# Fitting a two-helix minibinder to an ACB domain-containing protein

An arginine projects from a helix of our target, an ACB domain-containing protein from Magnetospirillum. Its charged tip and long stem offer two kinds of chemistry, and a two-helix minibinder meets it with both acidic and aromatic side chains.

The target sequence: MSEEKAMGATVRLMPHYDPHWQERLEAAKARQAELLSHEGLLTEAEQTQLMELRQEADRAFNARFRTTAEYRDFYVGRARDLLEEEGIDMPIPFLPDDATLEEIDRVLGMVWQAVEVTNSETF

The starting binder: SLEELREETLKDIAEFRAYIKKEIEKVKASGKSEEEKEEIIKDLKNQLLRFYLNSMYYLDQKAQ

In silico complex, binder last:
Amino acid sequence: MSEEKAMGATVRLMPHYDPHWQERLEAAKARQAELLSHEGLLTEAEQTQLMELRQEADRAFNARFRTTAEYRDFYVGRARDLLEEEGIDMPIPFLPDDATLEEIDRVLGMVWQAVEVTNSETF
Amino acid sequence: SLEELREETLKDIAEFRAYIKKEIEKVKASGKSEEEKEEIIKDLKNQLLRFYLNSMYYLDQKAQ
């Protein structure tokens, strides 16, 4: 018997899933590349635009996740690798497959805080 | 080269970190409620962490 059937196949949908996430991501990256194609320093306005494009790329990448479990698997998995690389012995709280986005982001915030406290001059 | 890509990635991370820190200061100085400030700052910090993790993910993919 599958564990999914025994658990009732519980999932929680991401609020901003976008099946066109890849096109959005590629568009944001292309605009970043165009902005950076100039030689010399970016103006203050160009630097602001670059950061906004980076934030849009982040939103587009995150729109790939259909369920919160997919979001959890990607980010908690990468966060665990980061803790290992930094030599931080911190347990990561268990997150079930139906965890809310808020619950997952709270755990990611704990990882961030641990990294920041341990390596205040880096990351 | 992979080393050049790594250096560029670390530079991008440092720039984004500085930007996020400035955005946090703007939120702290805003007229928003303390609860609203806390939520926005938490989101900004998570954006920075995700940016770092995504950047390292792309480096790992290129190294393979």

All structures and binding effects here are predictions from computer models of the interface, not measurements. Each variant makes one edit to the best design so far and is compared with it.

## The near end of helix 2

The first edit, p.Lys42Leu, replaces a binder lysine that has no steady contact with the target. Think of it as a large upgrade to predicted binding. Leu42 rests against target Arg106, probably because a nonpolar side chain can lie along the arginine's stem without bringing a second positive charge close. The edit is carried forward.

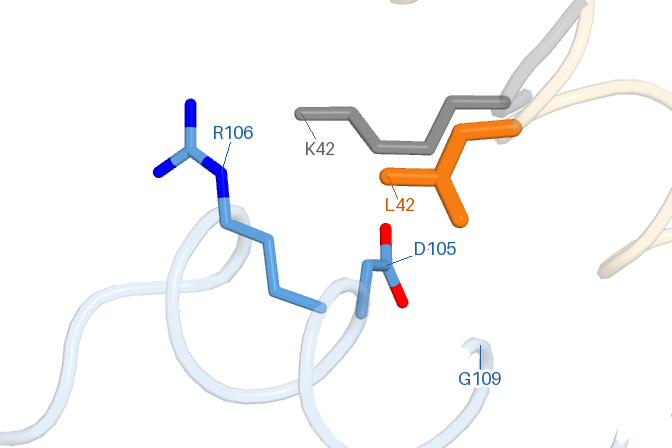
The p.Lys42Leu edit, with the old side chain in gray, the new one in orange, and target Asp105, Arg106 and Gly109 in blue. Each close-up shows one of several predicted models, with close polar atoms joined by dashes; the discussion ignores those that don't recur across predictions.

## Helix 1 along target Arg54 and Gln55

Binder Tyr19 lies against target Met51 and Gln55 and hydrogen-bonds to the latter. Applied here, p.Tyr19Arg yields a binder predicted to match the best design so far. Arg19 touches target Gln47 instead, while binder Asp12 loses its salt bridge to target Arg54 and binder Arg17 gains one to target Glu121. These changes may cancel, and Tyr19 stays.

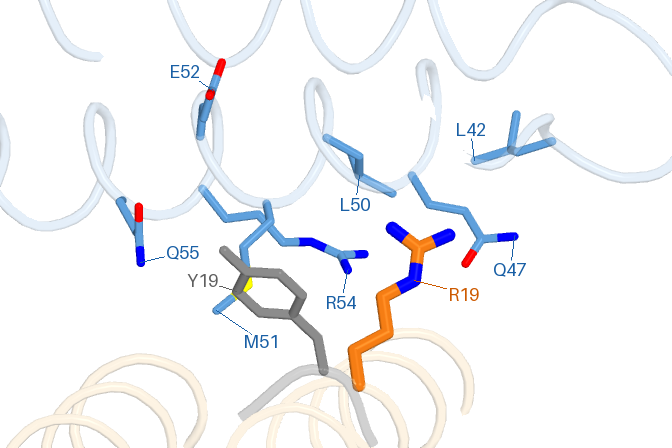
The p.Tyr19Arg edit, with target residues including Gln47, Met51 and Gln55.

A turn away, p.Glu15Arg changes a binder glutamate that forms a salt bridge with target Arg54. Following this edit, the complex shows impaired binding in the model. Arg15 puts positive charge beside Arg54, likely turning attraction into repulsion.

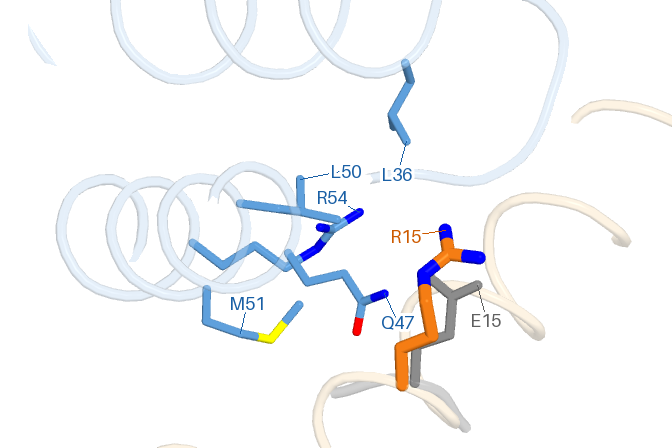
The p.Glu15Arg edit, with target residues including Leu50, Met51 and Arg54.

## The middle of helix 2

Binder Gln47 hydrogen-bonds to target Gln55. For the p.Gln47His variant, the interface is predicted to bind far worse. His47 touches and hydrogen-bonds to target Asp58 instead, and binder Tyr19 stops resting against Gln55. A bond to a different partner apparently cannot replace the arrangement around Gln55.

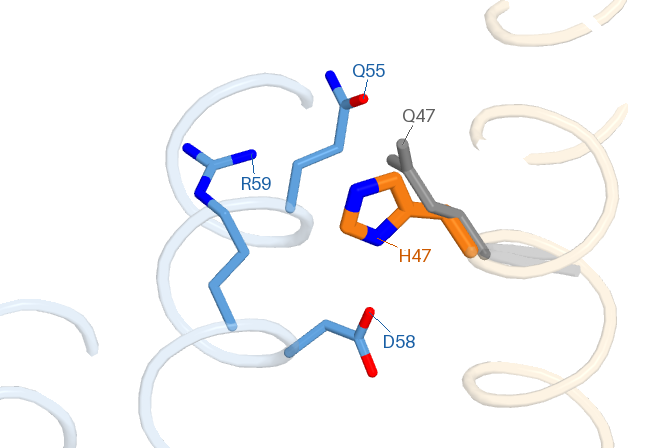
The p.Gln47His edit beside target Gln55, Asp58 and Arg59.

Next door, binder Asn46 hydrogen-bonds to the backbone of target Asp105 and Gly109. With p.Asn46Tyr, computed affinity stays about where it was. The tyrosine keeps the bond to Asp105 and lies across target Asp105, Arg106 and Gly109. The added packing may only offset the lost bond to Gly109, and the edit is not kept.

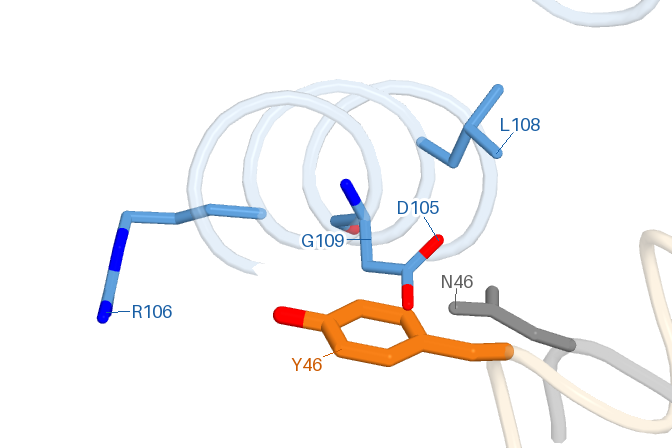
The p.Asn46Tyr edit with target Asp105, Arg106, Leu108 and Gly109.

Binder Leu53 nestles against target Arg78 and Leu82. The p.Leu53Trp edit leaves the binder's predicted hold far looser. Trp53 keeps both partners and also reaches target Tyr75, Ala79 and Leu108, but binder Tyr52 loses touch with Leu82. The large ring probably crowds this spot, so touching more residues need not mean fitting better.

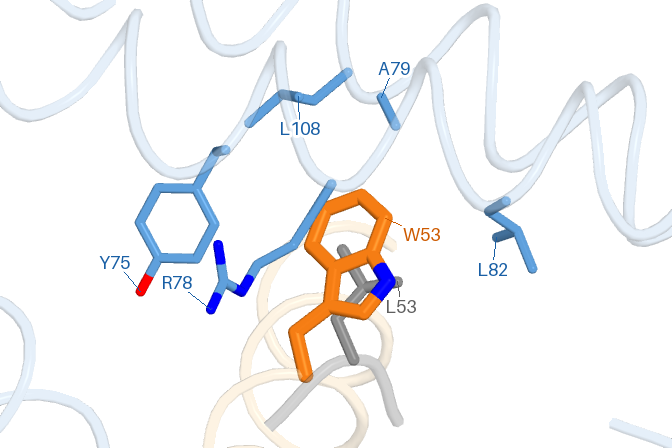
The p.Leu53Trp edit among target Tyr75, Arg78, Ala79, Leu82 and Leu108.

Back at binder Gln47, p.Gln47Ile replaces the amide that bonds to target Gln55 with a branched hydrocarbon. Think of this as a downgrade to modelled binding. Ile47 only grazes target Gln55 and Asp58. Both replacements at this position lose the bond to Gln55, which suggests that glutamine's reach and polar tip matter together.

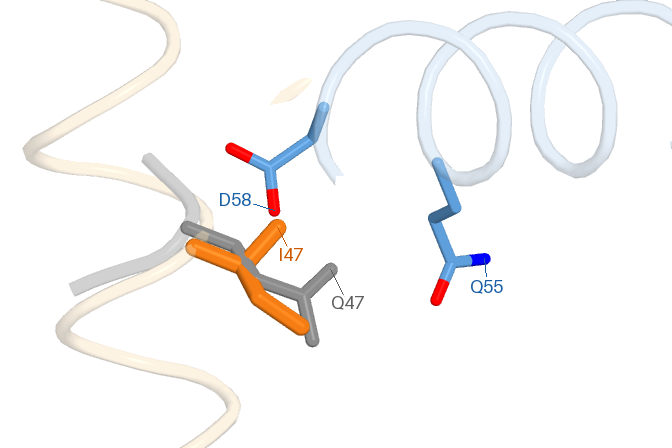
The p.Gln47Ile edit beside target Gln55 and Asp58.

Binder Arg50 forms a salt bridge with target Asp58, hydrogen-bonds to Tyr71 and leans on Tyr75. Applying p.Arg50Lys yields a binder predicted to be looser. Lysine keeps both tyrosine contacts but pairs with target Asp105 in place of Asp58. Charge alone seems insufficient, perhaps because arginine's broad, flat tip fits among these residues better.

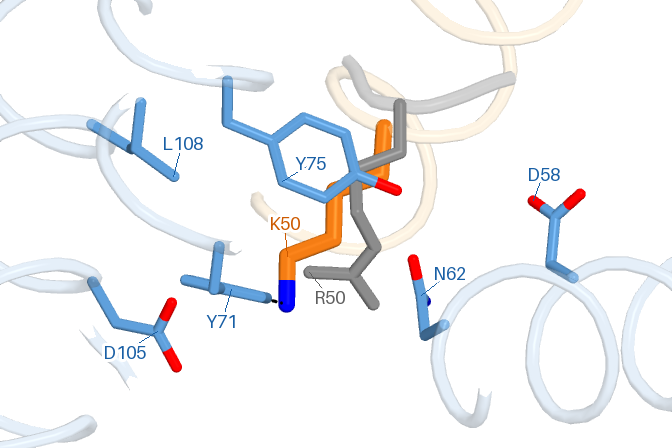
The p.Arg50Lys edit, with target residues including Asp58, Tyr71, Tyr75 and Asp105.

## The face of helix 1

Binder Asp12 sits against target Arg54 in a salt bridge. Following p.Asp12Glu, the complex shows weaker predicted binding. Glu12 still touches the arginine, but the salt bridge is gone. The extra carbon probably carries the acid past its best pairing position.

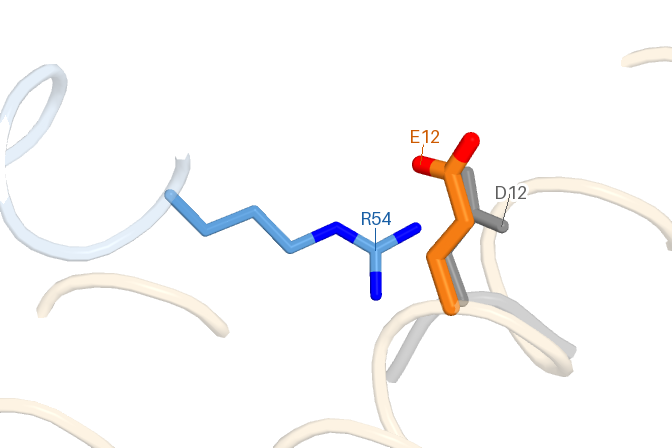
The p.Asp12Glu edit beside target Arg54.

The ring of binder Phe16 covers target Arg54 and Gln55. For the p.Phe16Gly variant, the modelled interface binds worse. Glycine hardly reaches Arg54, the binder shifts on the target, and binder Tyr19 and Gln47 lose their hydrogen bonds to Gln55. The ring likely helps seat this region, and glycine may also make the helix less stable.

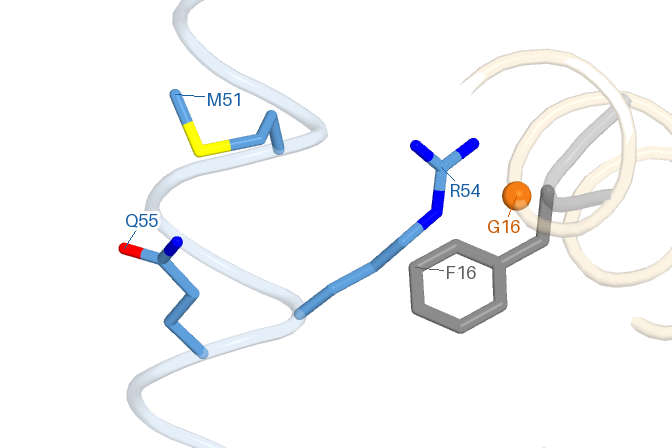
The p.Phe16Gly edit with target Met51, Arg54 and Gln55.

## Around the target's C-terminal helix and tail

Late in helix 1, binder Lys28 makes no lasting contact with the target. With p.Lys28Arg, predicted affinity rises. Arg28 has no steady partner in this model either, so the contacts do not explain the gain. It joins Leu42 in the best design so far.

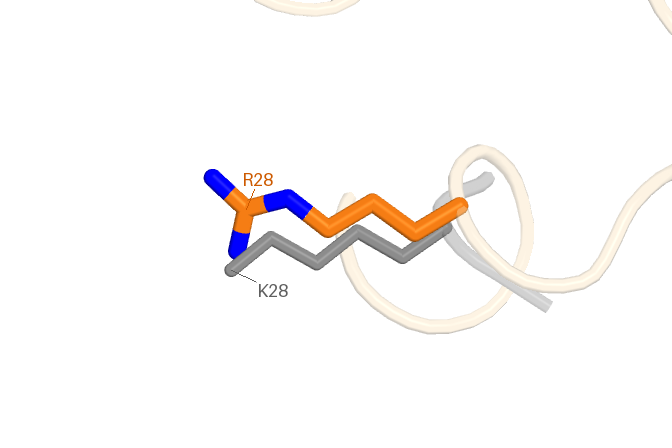
The p.Lys28Arg edit, with no target residue close enough to be drawn.

The p.Asn46Ser edit shortens the binder asparagine that bonds to the backbone of target Asp105 and Gly109. It leaves the computed hold on the target tighter. Ser46 gives up those bonds and tucks against target Asp105 and Leu108, while binder Arg17 gains a salt bridge to target Glu121 and binder Phe16 moves onto target Met51. A small residue may let the binder settle differently, although the tolerance for tyrosine argues against a simple size rule. Ser46 is carried forward.

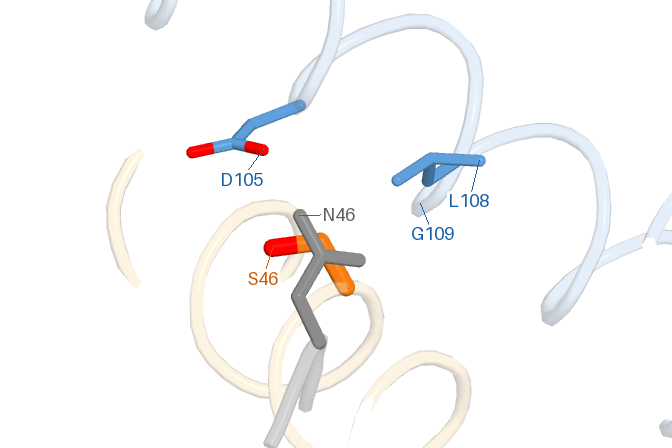
The p.Asn46Ser edit with target Asp105, Leu108 and Gly109.

Binder Leu42 now contacts target Arg106, Gly109, Met110 and Gln113, and p.Leu42Gln substitutes a polar side chain of similar size. Think of it as a large downgrade to expected binding. Gln42 merely brushes this surface. Together with the earlier comparison to lysine, that points to a patch that prefers nonpolar packing.

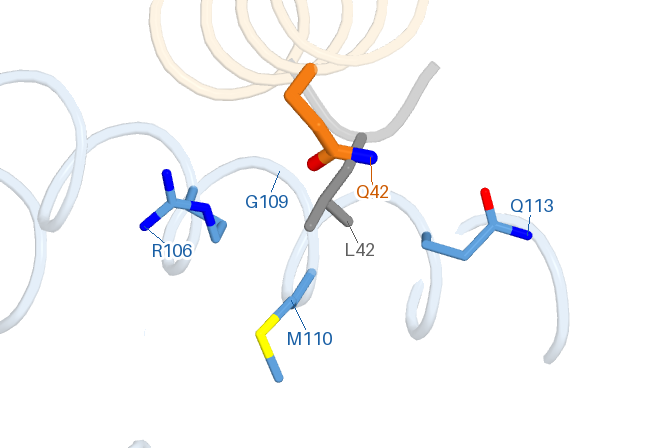
The p.Leu42Gln edit with target Arg106, Gly109, Met110 and Gln113.

In the best design so far, binder Arg28 now hydrogen-bonds to the backbone of target Phe123. Applied to this binder, p.Arg28Phe yields roughly equivalent predicted binding. Phe28 finds no steady partner, and binder Lys21 and Ile24 lose contact with Phe123. These contacts with the tail may contribute little, which leaves arginine's advantage over lysine unexplained. Arg28 stays.

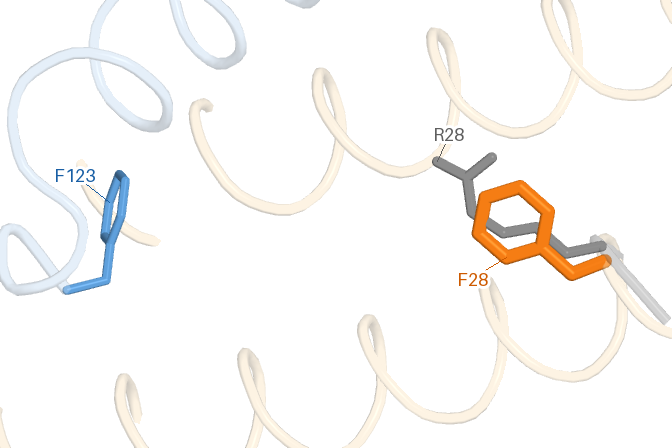
The p.Arg28Phe edit near target Phe123.

## Both helices at target Arg54

The p.Asp12Asn edit keeps the shape of binder Asp12 but removes the charge that pairs with target Arg54. Following it, the complex shows impaired binding in the prediction. Asn12 still touches Arg54, with a hydrogen bond in place of the salt bridge. Taken with the glutamate variant, this suggests that the position needs both aspartate's charge and its length.

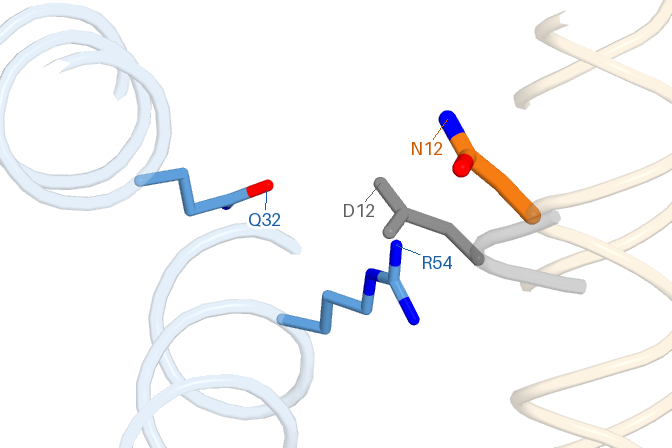
The p.Asp12Asn edit with target Gln32 and Arg54.

From helix 2, binder Phe51 presses against target Arg54 and Asp58. For the p.Phe51Tyr variant, the interface is expected to bind about the same. Tyr51 has the same partners, so the ring probably does the work and the hydroxyl adds little. Phe51 is retained.

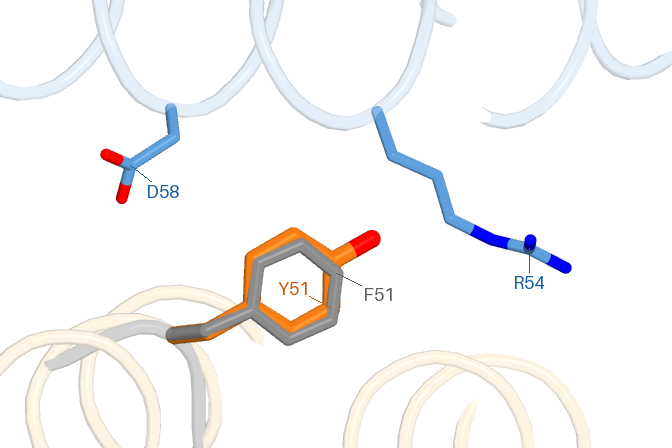
The p.Phe51Tyr edit beside target Arg54 and Asp58.

## The edges of the interface

Binder Tyr57 rests on target Phe61, Phe74 and Arg78. With p.Tyr57Glu, modelled affinity is essentially unchanged. Glu57 still touches both phenylalanines and forms a salt bridge with Arg78, but binder Asp60 loses its own bridge to that arginine. This looks like an even trade, and Tyr57 stays.

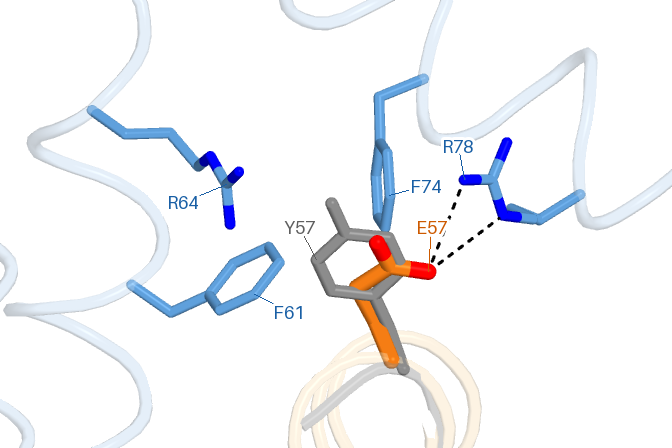
The p.Tyr57Glu edit among target Phe61, Arg64, Phe74 and Arg78.

Binder Arg17 forms a salt bridge with target Glu121 and lies against Phe123. The p.Arg17Lys edit leaves the predicted hold much as it was. Lysine preserves both interactions, suggesting that either long, positive side chain serves here. The edit is not carried forward.

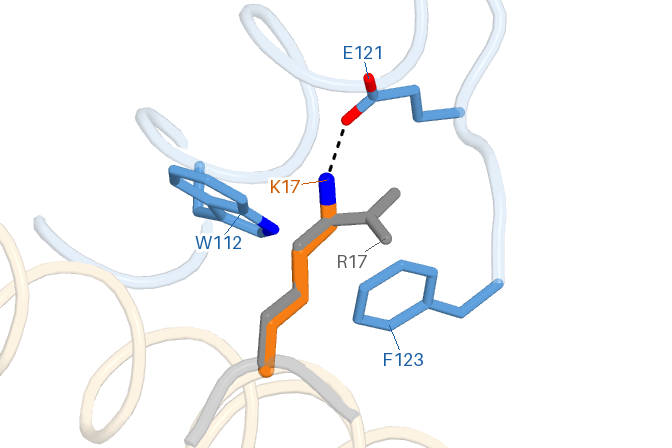
The p.Arg17Lys edit with target Trp112, Glu121 and Phe123.

## The whole interface

The best design overall combines p.Lys28Arg, p.Lys42Leu and p.Asn46Ser. It is predicted to bind far better than the starting binder, and its interface is modelled with confidence.

Its sequence: SLEELREETLKDIAEFRAYIKKEIEKVRASGKSEEEKEEIILDLKSQLLRFYLNSMYYLDQKAQ

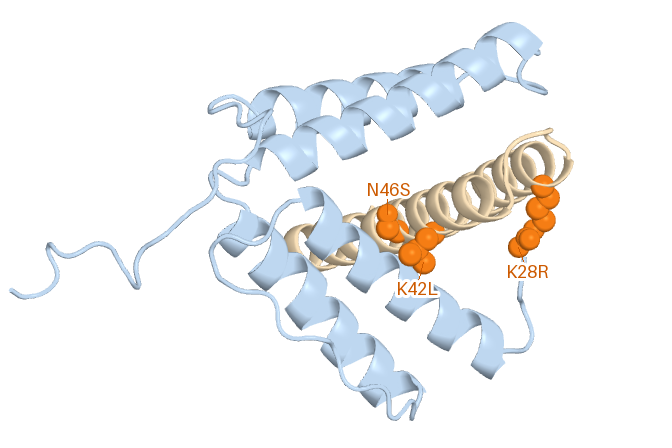
The final complex, with the target in pale blue, the binder in pale orange, and side chains that differ from the start as orange spheres.

On binder helix 2, the predictions favor a nonpolar leucine at position 42, against the target surface from Arg106 to Gln113, and a small serine at 46. They also favor glutamine at 47 to bond with target Gln55, arginine over lysine at 50, and leucine over tryptophan at 53. Binder Leu48 and Leu49 cover target Trp112, though no variant tests them.

On helix 1, the predictions favor acids facing target Arg54, with aspartate at 12 and glutamate at 15, supported by phenylalanine at 16. Arginine is preferred to lysine at 28 for unclear reasons, and phenylalanine does about as well. Binder positions 17, 19, 51 and 57 each tolerate the one alternative tried.

The changes to avoid, by these predictions, are a positive charge at binder position 15, a longer or uncharged residue at 12, and glycine at 16. The largest predicted penalties come from lysine or glutamine at 42, histidine at 47, and a bulky tryptophan at 53.